# Nanobody mutations at the surface of a DUF3572 family protein

The nanobody covers a partly helical surface of its target, a DUF3572 family protein from Hyphomicrobiales. The site takes in helix faces and the loops beside them, mixing nonpolar side chains, charged groups and exposed backbone.

Target sequence: MPIKERPAERARADDIALQALTFLAGDAERIAGFLEATGLDPSGLRDAVKRADFGAGVLAYLLSDEPLLLVFCAHASVEPATVSRAHDLLSPPVDPDSVVRRAH

Starting nanobody: EVQLVESGGGLVQPGGSLRLSCAASGRSPGVLTMGWYRQAPGKGRELVAGIKALSGKTGYADSVKGRFTISRDNAKNTLYLQMNSLRPEDTAVYYCAFSRSPSPRPPVSDVDYWGQGTLVTVSS

Co-folded model of the target and the binder:
Amino acid sequence: MPIKERPAERARADDIALQALTFLAGDAERIAGFLEATGLDPSGLRDAVKRADFGAGVLAYLLSDEPLLLVFCAHASVEPATVSRAHDLLSPPVDPDSVVRRAH
Amino acid sequence: EVQLVESGGGLVQPGGSLRLSCAASGRSPGVLTMGWYRQAPGKGRELVAGIKALSGKTGYADSVKGRFTISRDNAKNTLYLQMNSLRPEDTAVYYCAFSRSPSPRPPVSDVDYWGQGTLVTVSS
Repeated sequence: MPIKERPAERARADDIALQALTFLAGDAERIAGFLEATGLDPSGLRDAVKRADFGAGVLAYLLSDEPLLLVFCAHASVEPATVSRAHDLLSPPVDPDSVVRRAH
Repeated sequence: EVQLVESGGGLVQPGGSLRLSCAASGRSPGVLTMGWYRQAPGKGRELVAGIKALSGKTGYADSVKGRFTISRDNAKNTLYLQMNSLRPEDTAVYYCAFSRSPSPRPPVSDVDYWGQGTLVTVSS
């Protein structure tokens, strides 16, 4: 079993995703942009927050919009690389065979 | 960087069916839409179908509506294209693509990551 960055790193990634959602929801134009870009309607958002990939989806949205990402990063006192790392941790598990392999 | 690997192409008779798969590995920051594109011999690459990553909403080229279905298995990070009622004009190399565009039908110029392609031949 490969070593996974589990409790502490996942918890931080979840926290960053929650901060991102809160940041988006705190402004009517921001949350509207998120819903439009992701295709969620307000009722679909209630169901979406229960999905395992929801946090990754929130962070993918920020990562797709650099000006907004930078505003979030300043608000949350994190670097863009930290947001990208959190996105990777929250994304669906990578197939173990998809890891880059060294040639022999 | 994300790597996209298509499979499932082959030779099929008109009216037949094929299912294409796209396995994704690696990092794809900011990707909002995934899709299938195709390129017939001597022609430009065109959108076939797209799906929004979070909502699952889809978009289709008019020429394939009702015959093709795009879907995704989030647990396996795999994108599918079910192709039914195939026609000779569907003959093409099919490409998996990831895009930071929010559109369910991103134009080719908005695609950020391409796969290697898988050939589908529909022989009359």

Residues are numbered sequentially along each chain, without an antibody numbering scheme. All structures and binding outcomes here are computed predictions, not measurements. Mutations are always in the binder, and each variant is built from and compared with the current lead, initially the starting nanobody.

## 1. Ser55→Gly

Ser55, in CDR2, hydrogen-bonds to the backbone of target Thr38 and rests against Gly39 and Leu40. Replacing it with glycine is predicted to impair binding severely. No reliable pose emerges, plausibly because glycine gives up the hydroxyl and makes the loop more flexible.

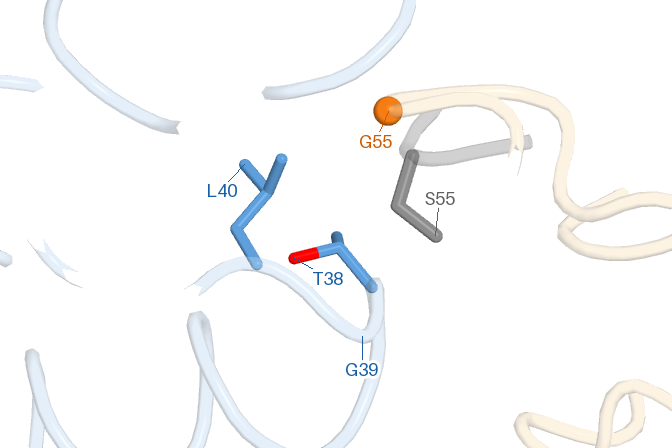
Ser55→Gly beside target Thr38, Gly39 and Leu40, with the old side chain gray, the new one orange and target residues blue. Only one of the repeated predictions is pictured each time, with dashes for its possible hydrogen bonds; some don't hold up in repeat predictions, and the text doesn't count them.

## 2. Gly26→Leu + Lys52→Arg

Gly26, in CDR1, grazes target Val94, while Lys52, in CDR2, hydrogen-bonds to the backbone of target Glu36. When the pair is modeled, the complex is destabilized. The pose is uncertain, and neither mutation can be singled out.

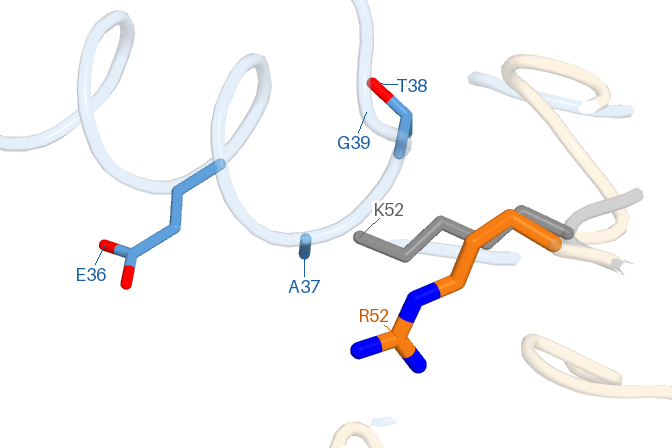
Lys52→Arg, overlaid on the earlier pose, with target Glu36, Ala37, Thr38 and Gly39.

## 3. Leu54→Arg

Leu54, in CDR2, nestles among target Phe34, Thr38, Leu40, Phe54 and Gly57, and its backbone hydrogen-bonds to target Arg51. Arginine likely makes the nanobody a much looser binder. No dependable pose is found; a charged group probably suits this largely nonpolar pocket poorly.

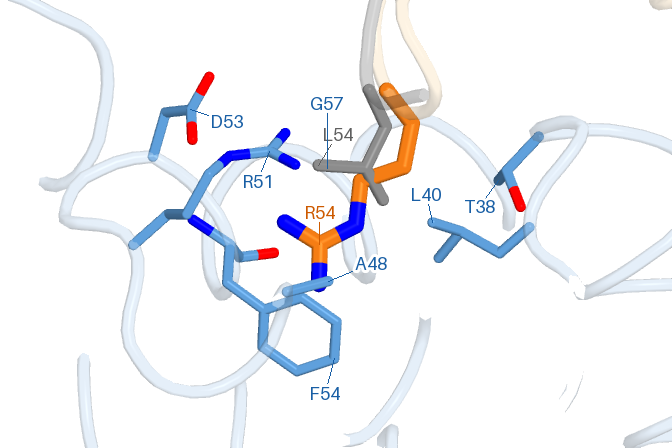
Leu54→Arg, overlaid on the earlier pose, near target Thr38, Leu40, Arg51 and Phe54.

## 4. Arg27→His + Arg100→Ser

Arg27, in CDR1, forms a salt bridge with target Asp88 and a hydrogen bond to Ser84; Arg100, in CDR3, only brushes target Ser64. The predicted effect is about neutral, and the lead is unchanged. His27 hydrogen-bonds to target Ser84 and lies against His87 and Asp88, perhaps offsetting the lost salt bridge. Ser100 remains peripheral.

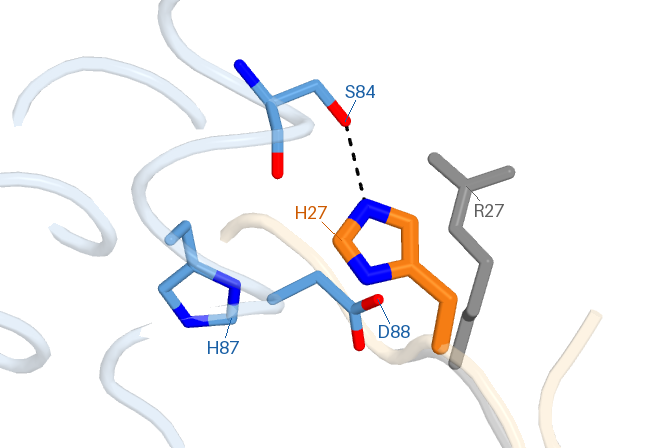
Arg27→His with target Ser84, His87 and Asp88.

## 5. Arg100→Asn

Arg100, with its marginal contact to target Ser64, now changes alone. The variant's predicted grip is no tighter or looser than before, and it is not kept. The pose shifts: Asn100 meets target Ala60, the Gly30 backbone bonds to target His87, and Lys52 meets target Thr38. These gains may be balanced by Arg27 leaving target Ser84 and Leu32 leaving target Ser64.

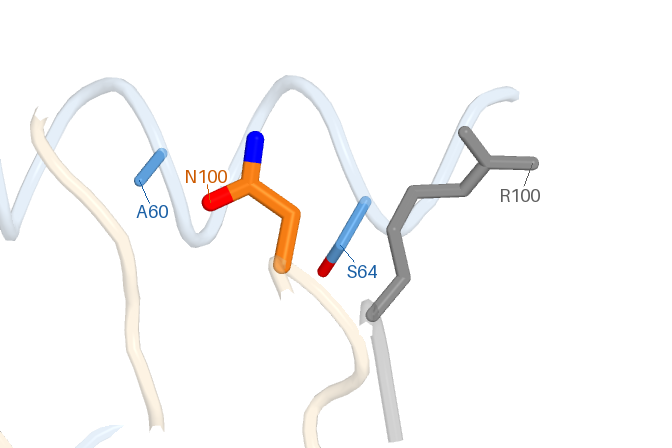
Arg100→Asn with target Ala60 and Ser64.

## 6. Leu54→Gln

Glutamine replaces the leucine seated between target Phe34, Leu40 and Phe54. The mutation is predicted to impair binding, and the pose cannot be assigned with confidence. Glutamine is uncharged and similar in size, suggesting that polarity itself is unwelcome here.

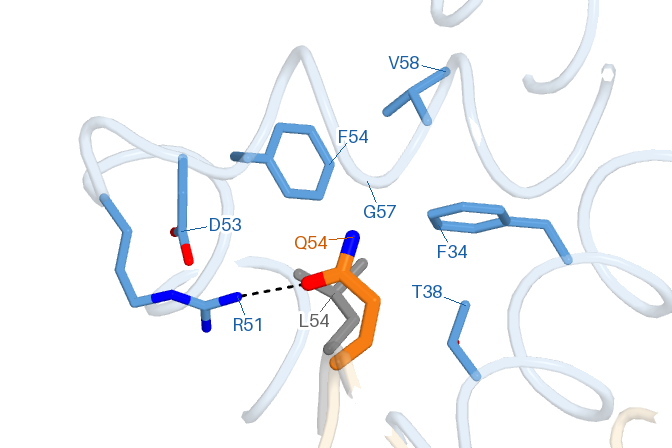
Leu54→Gln near target Phe34, Thr38, Phe54 and Val58.

## 7. Gly30→Ala

Gly30, in CDR1, makes only glancing contact with target Ala60, Leu63 and Ser64. With alanine, the modeled complex is stabilized, and this variant becomes the current lead. The new methyl group fits against target Ala60, Leu63 and His87, probably filling a small gap. That appears to outweigh the loss of Arg27's hydrogen bond to target Ser84.

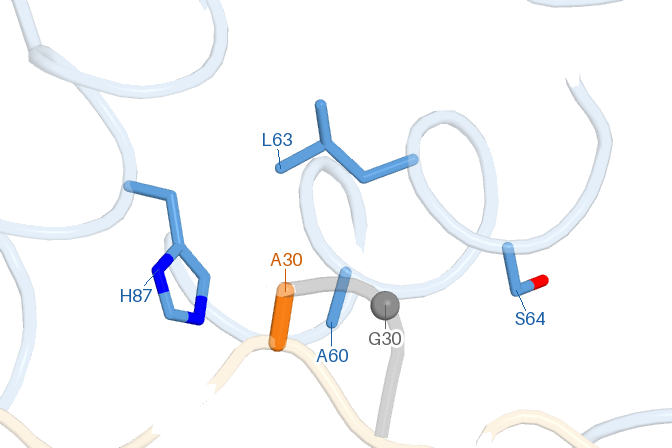
Gly30→Ala with target Ala60, Leu63, Ser64 and His87.

## 8. Lys52→Tyr + Arg105→Gly

In the current lead, Lys52 hydrogen-bonds to the backbone of target Glu36 and Ala37, while Arg105, in CDR3, has no lasting target contact. The pair likely makes a tighter binder, and both mutations are carried forward. Tyr52 lies across target Ala37, Thr38 and Gly39, and Ser55 gains a backbone-to-backbone hydrogen bond with target Thr38. Gly105 stays clear of the target. Aromatic packing is a plausible explanation, but the two mutations are never separated.

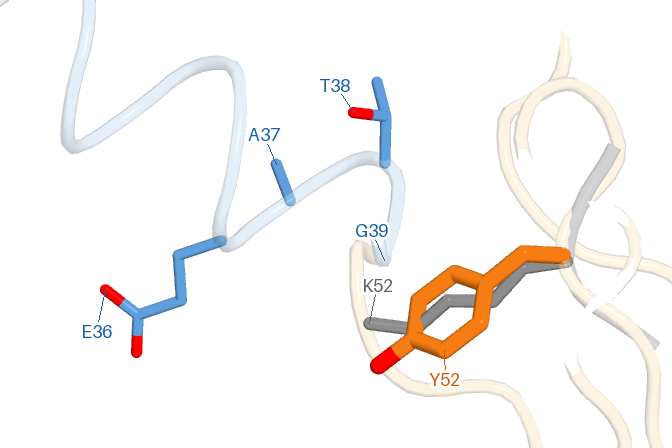
Lys52→Tyr with target Glu36, Ala37, Thr38 and Gly39.

## 9. Arg27→Phe + Val31→Leu

Arg27 is salt-bridged to target Asp88, and Val31, also in CDR1, skims target Ala60. The predicted effect is strongly unfavorable, with no trustworthy pose. Phenylalanine cannot pair with the carboxylate, and leucine may crowd the loop; either could be responsible.

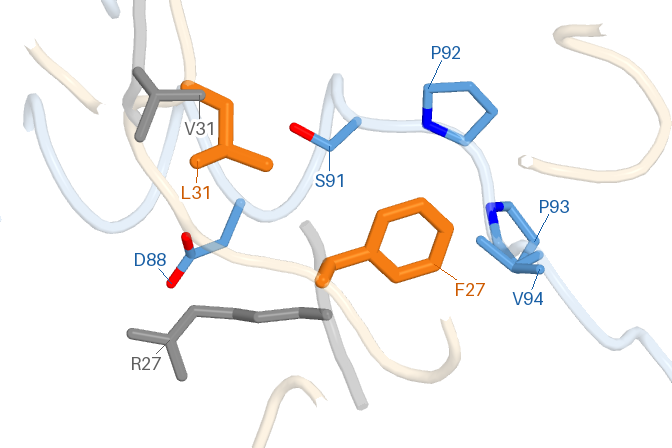
Arg27→Phe + Val31→Leu near target Asp88, Ser91, Pro92, Pro93 and Val94.

## 10. Ser28→Arg + Leu54→Ser

Ser28, in CDR1, lightly touches target His87, Asp88, Ser91 and Val94, while Leu54 fills the pocket by target Phe34 and Phe54. The variant's predicted grip is far looser than before, and its pose is unresolved. A small polar residue in that pocket would fit the earlier losses at position 54, although Arg28 may contribute.

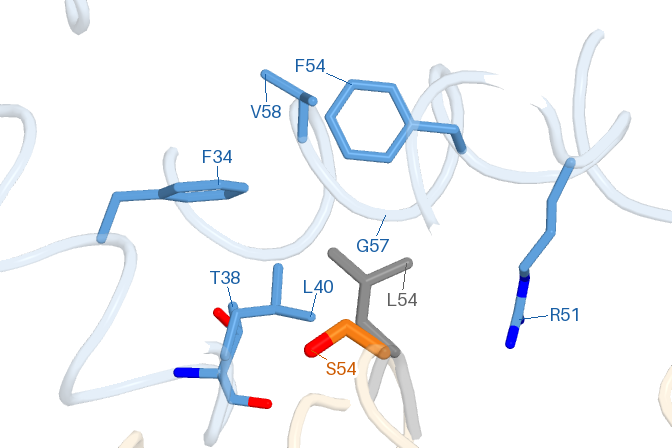
Leu54→Ser, overlaid on the earlier pose, near target Phe34, Thr38, Leu40 and Phe54.

## 11. Ala53→Phe

Ala53, in CDR2, just reaches target Arg51. Phenylalanine is predicted to improve binding and joins the current lead. Its ring lies against target Asp53 and Gly57, and its backbone hydrogen-bonds to target Arg51, so the gain probably comes from covering more surface beside the Leu54 pocket. Elsewhere, Arg27 trades its salt bridge with target Asp88 for a bond to that residue's backbone, and Tyr52 loses contact with target Ala37.

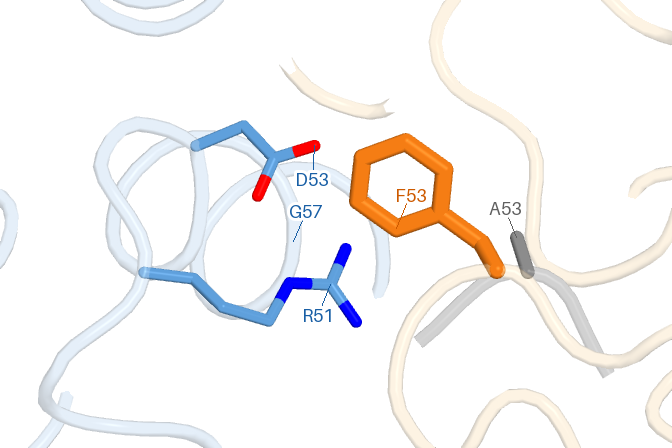
Ala53→Phe with target Arg51, Asp53 and Gly57.

## 12. Ser55→Gly

This mutation returns in a lead where Ser55 hydrogen-bonds to the backbone of target Thr38 and Gly39 and touches Leu40. When it is modeled, the complex is greatly destabilized and again lacks a credible pose. The neighboring aromatic residues apparently cannot make up for the serine.

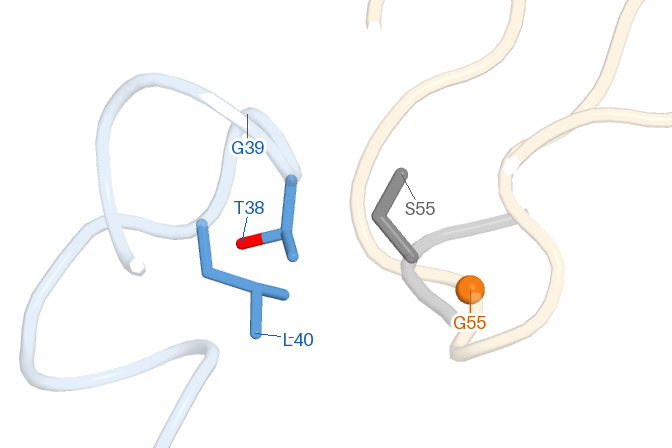
Ser55→Gly with target Thr38, Gly39 and Leu40.

## 13. Pro102→Glu

Pro102, in CDR3, sits against target Ala37. Glutamate likely makes a much looser binder, with no well-defined pose. It may relax the loop while placing a charge against a nonpolar spot, next to the acidic target Glu36.

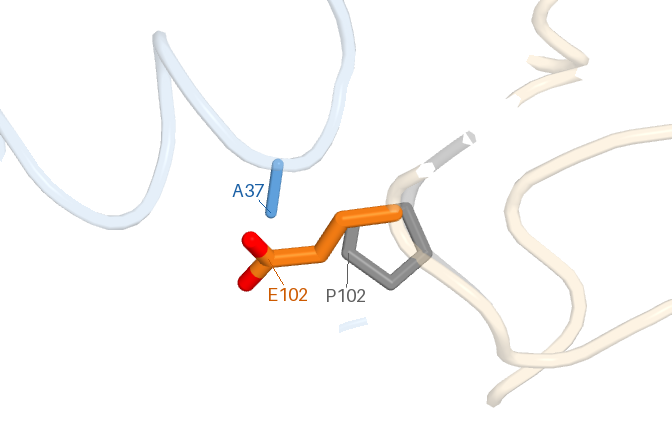
Pro102→Glu, overlaid on the earlier pose, with target Ala37.

## 14. Phe53→His

Phe53 covers target Asp53 and Gly57 and bonds through its backbone to target Arg51. The predicted effect of histidine is unfavorable, so phenylalanine stays. His53 only grazes target Arg51 and Asp53, suggesting that a smaller, more polar ring, like alanine, engages this patch poorly. Arg27 reverts to its salt bridge with target Asp88, and Arg100 loses its packing against target Ser64.

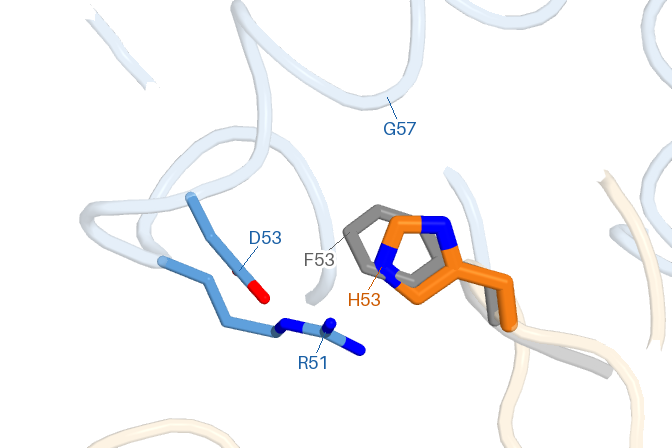
Phe53→His with target Arg51, Asp53 and Gly57.

## 15. Leu32→Ile

Leu32, in CDR1, leans on target Tyr61 and Ser64. With isoleucine, the predicted grip is looser than before. Ile32 touches the same residues, and Arg27 again swaps its backbone bond to target Asp88 for the salt bridge. These contacts do not explain the loss, though branching nearer the backbone may alter the fit.

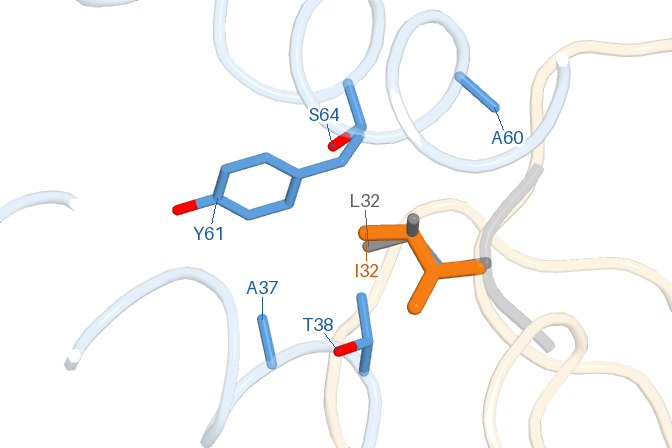
Leu32→Ile near target Ala60, Tyr61 and Ser64.

## 16. Gly26→Ser + Ser55→Val

Gly26 lies at the fringe, by target Val94, and Ser55 bonds to the backbone of target Thr38 and Gly39. Together the mutations are predicted to impair binding severely, leaving no reliable pose. Valine has no hydroxyl to offer that backbone, but the change at position 26 cannot be ruled out.

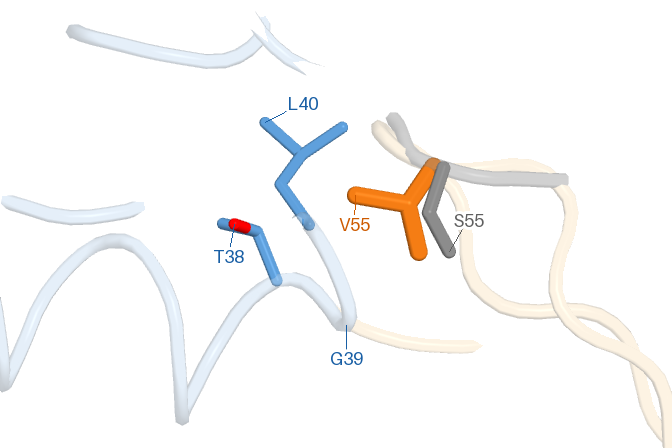
Ser55→Val, overlaid on the earlier pose, with target Thr38, Gly39 and Leu40.

## 17. Ser55→Asn

Asparagine, another hydrogen-bond donor, replaces the serine tucked against target Thr38, Gly39 and Leu40. The modeled complex is greatly destabilized, and its pose is uncertain. Polarity alone seems insufficient: the site probably needs serine's short reach as well.

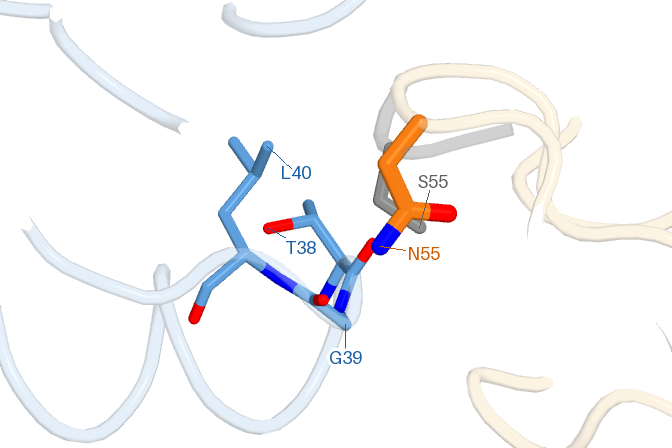
Ser55→Asn with target Thr38, Gly39 and Leu40.

## 18. Ser28→Asn

Ser28 makes faint contact with target His87 and Ser91. Asparagine likely makes a tighter binder, and this variant becomes the current lead. Asn28 rests on target Ser91 and hydrogen-bonds to the backbone of Pro92, which the longer side chain presumably reaches more easily. The pose shifts: Arg27 loses its packing and backbone bond with target Asp88, and framework Lys76 leaves target Asp95.

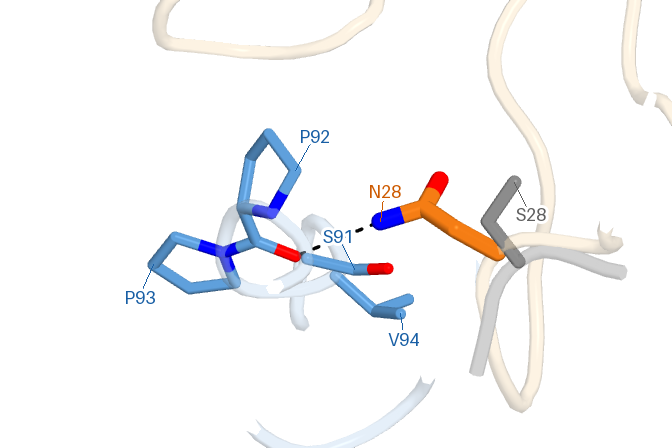
Ser28→Asn with target Ser91, Pro92, Pro93 and Val94.

## What the predictions favor at this surface

Variant 18 is the best design overall. It carries Ser28→Asn + Gly30→Ala + Lys52→Tyr + Ala53→Phe + Arg105→Gly and is predicted to bind far better than the start, with a confidently modeled interface.

Final nanobody: EVQLVESGGGLVQPGGSLRLSCAASGRNPAVLTMGWYRQAPGKGRELVAGIYFLSGKTGYADSVKGRFTISRDNAKNTLYLQMNSLRPEDTAVYYCAFSRSPSPGPPVSDVDYWGQGTLVTVSS

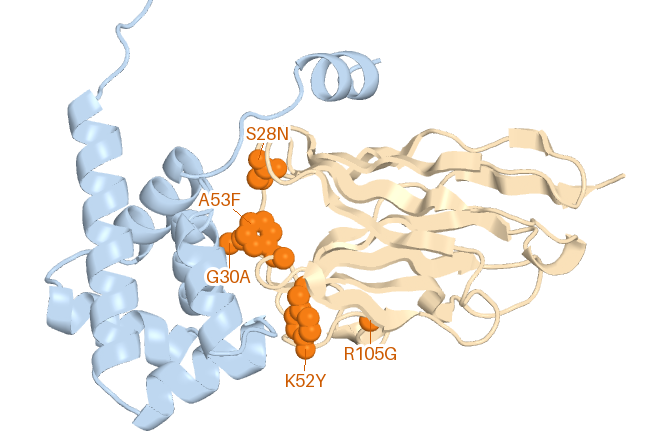
The final complex, with the target pale blue, the binder pale orange and side chains that differ from the start as orange spheres.

The predictions favor an interface centered on CDR2. Binder position 54 wants a nonpolar side chain, here leucine, in the pocket lined by target Phe34, Leu40 and Phe54. Position 55 wants serine's compact hydroxyl against the backbone of target Thr38 and Gly39. Phenylalanine at 53 extends the covered surface, and tyrosine at 52 appears compatible, although it arrives only with Gly105.

In CDR1, the models prefer alanine to glycine at 30, leucine to isoleucine at 32, and asparagine at 28, where it reaches the target backbone at Pro92. Binder Arg27 and framework Arg72 form salt bridges with target Asp88 and Asp53, respectively, though position 27 accepts histidine alongside Ser100. In CDR3, position 100 tolerates smaller polar residues, while Pro102 is best left against target Ala37.

The changes to avoid, by these predictions, are polar or charged residues at 54, any of the tested replacements for Ser55, histidine at 53 and glutamate at 102.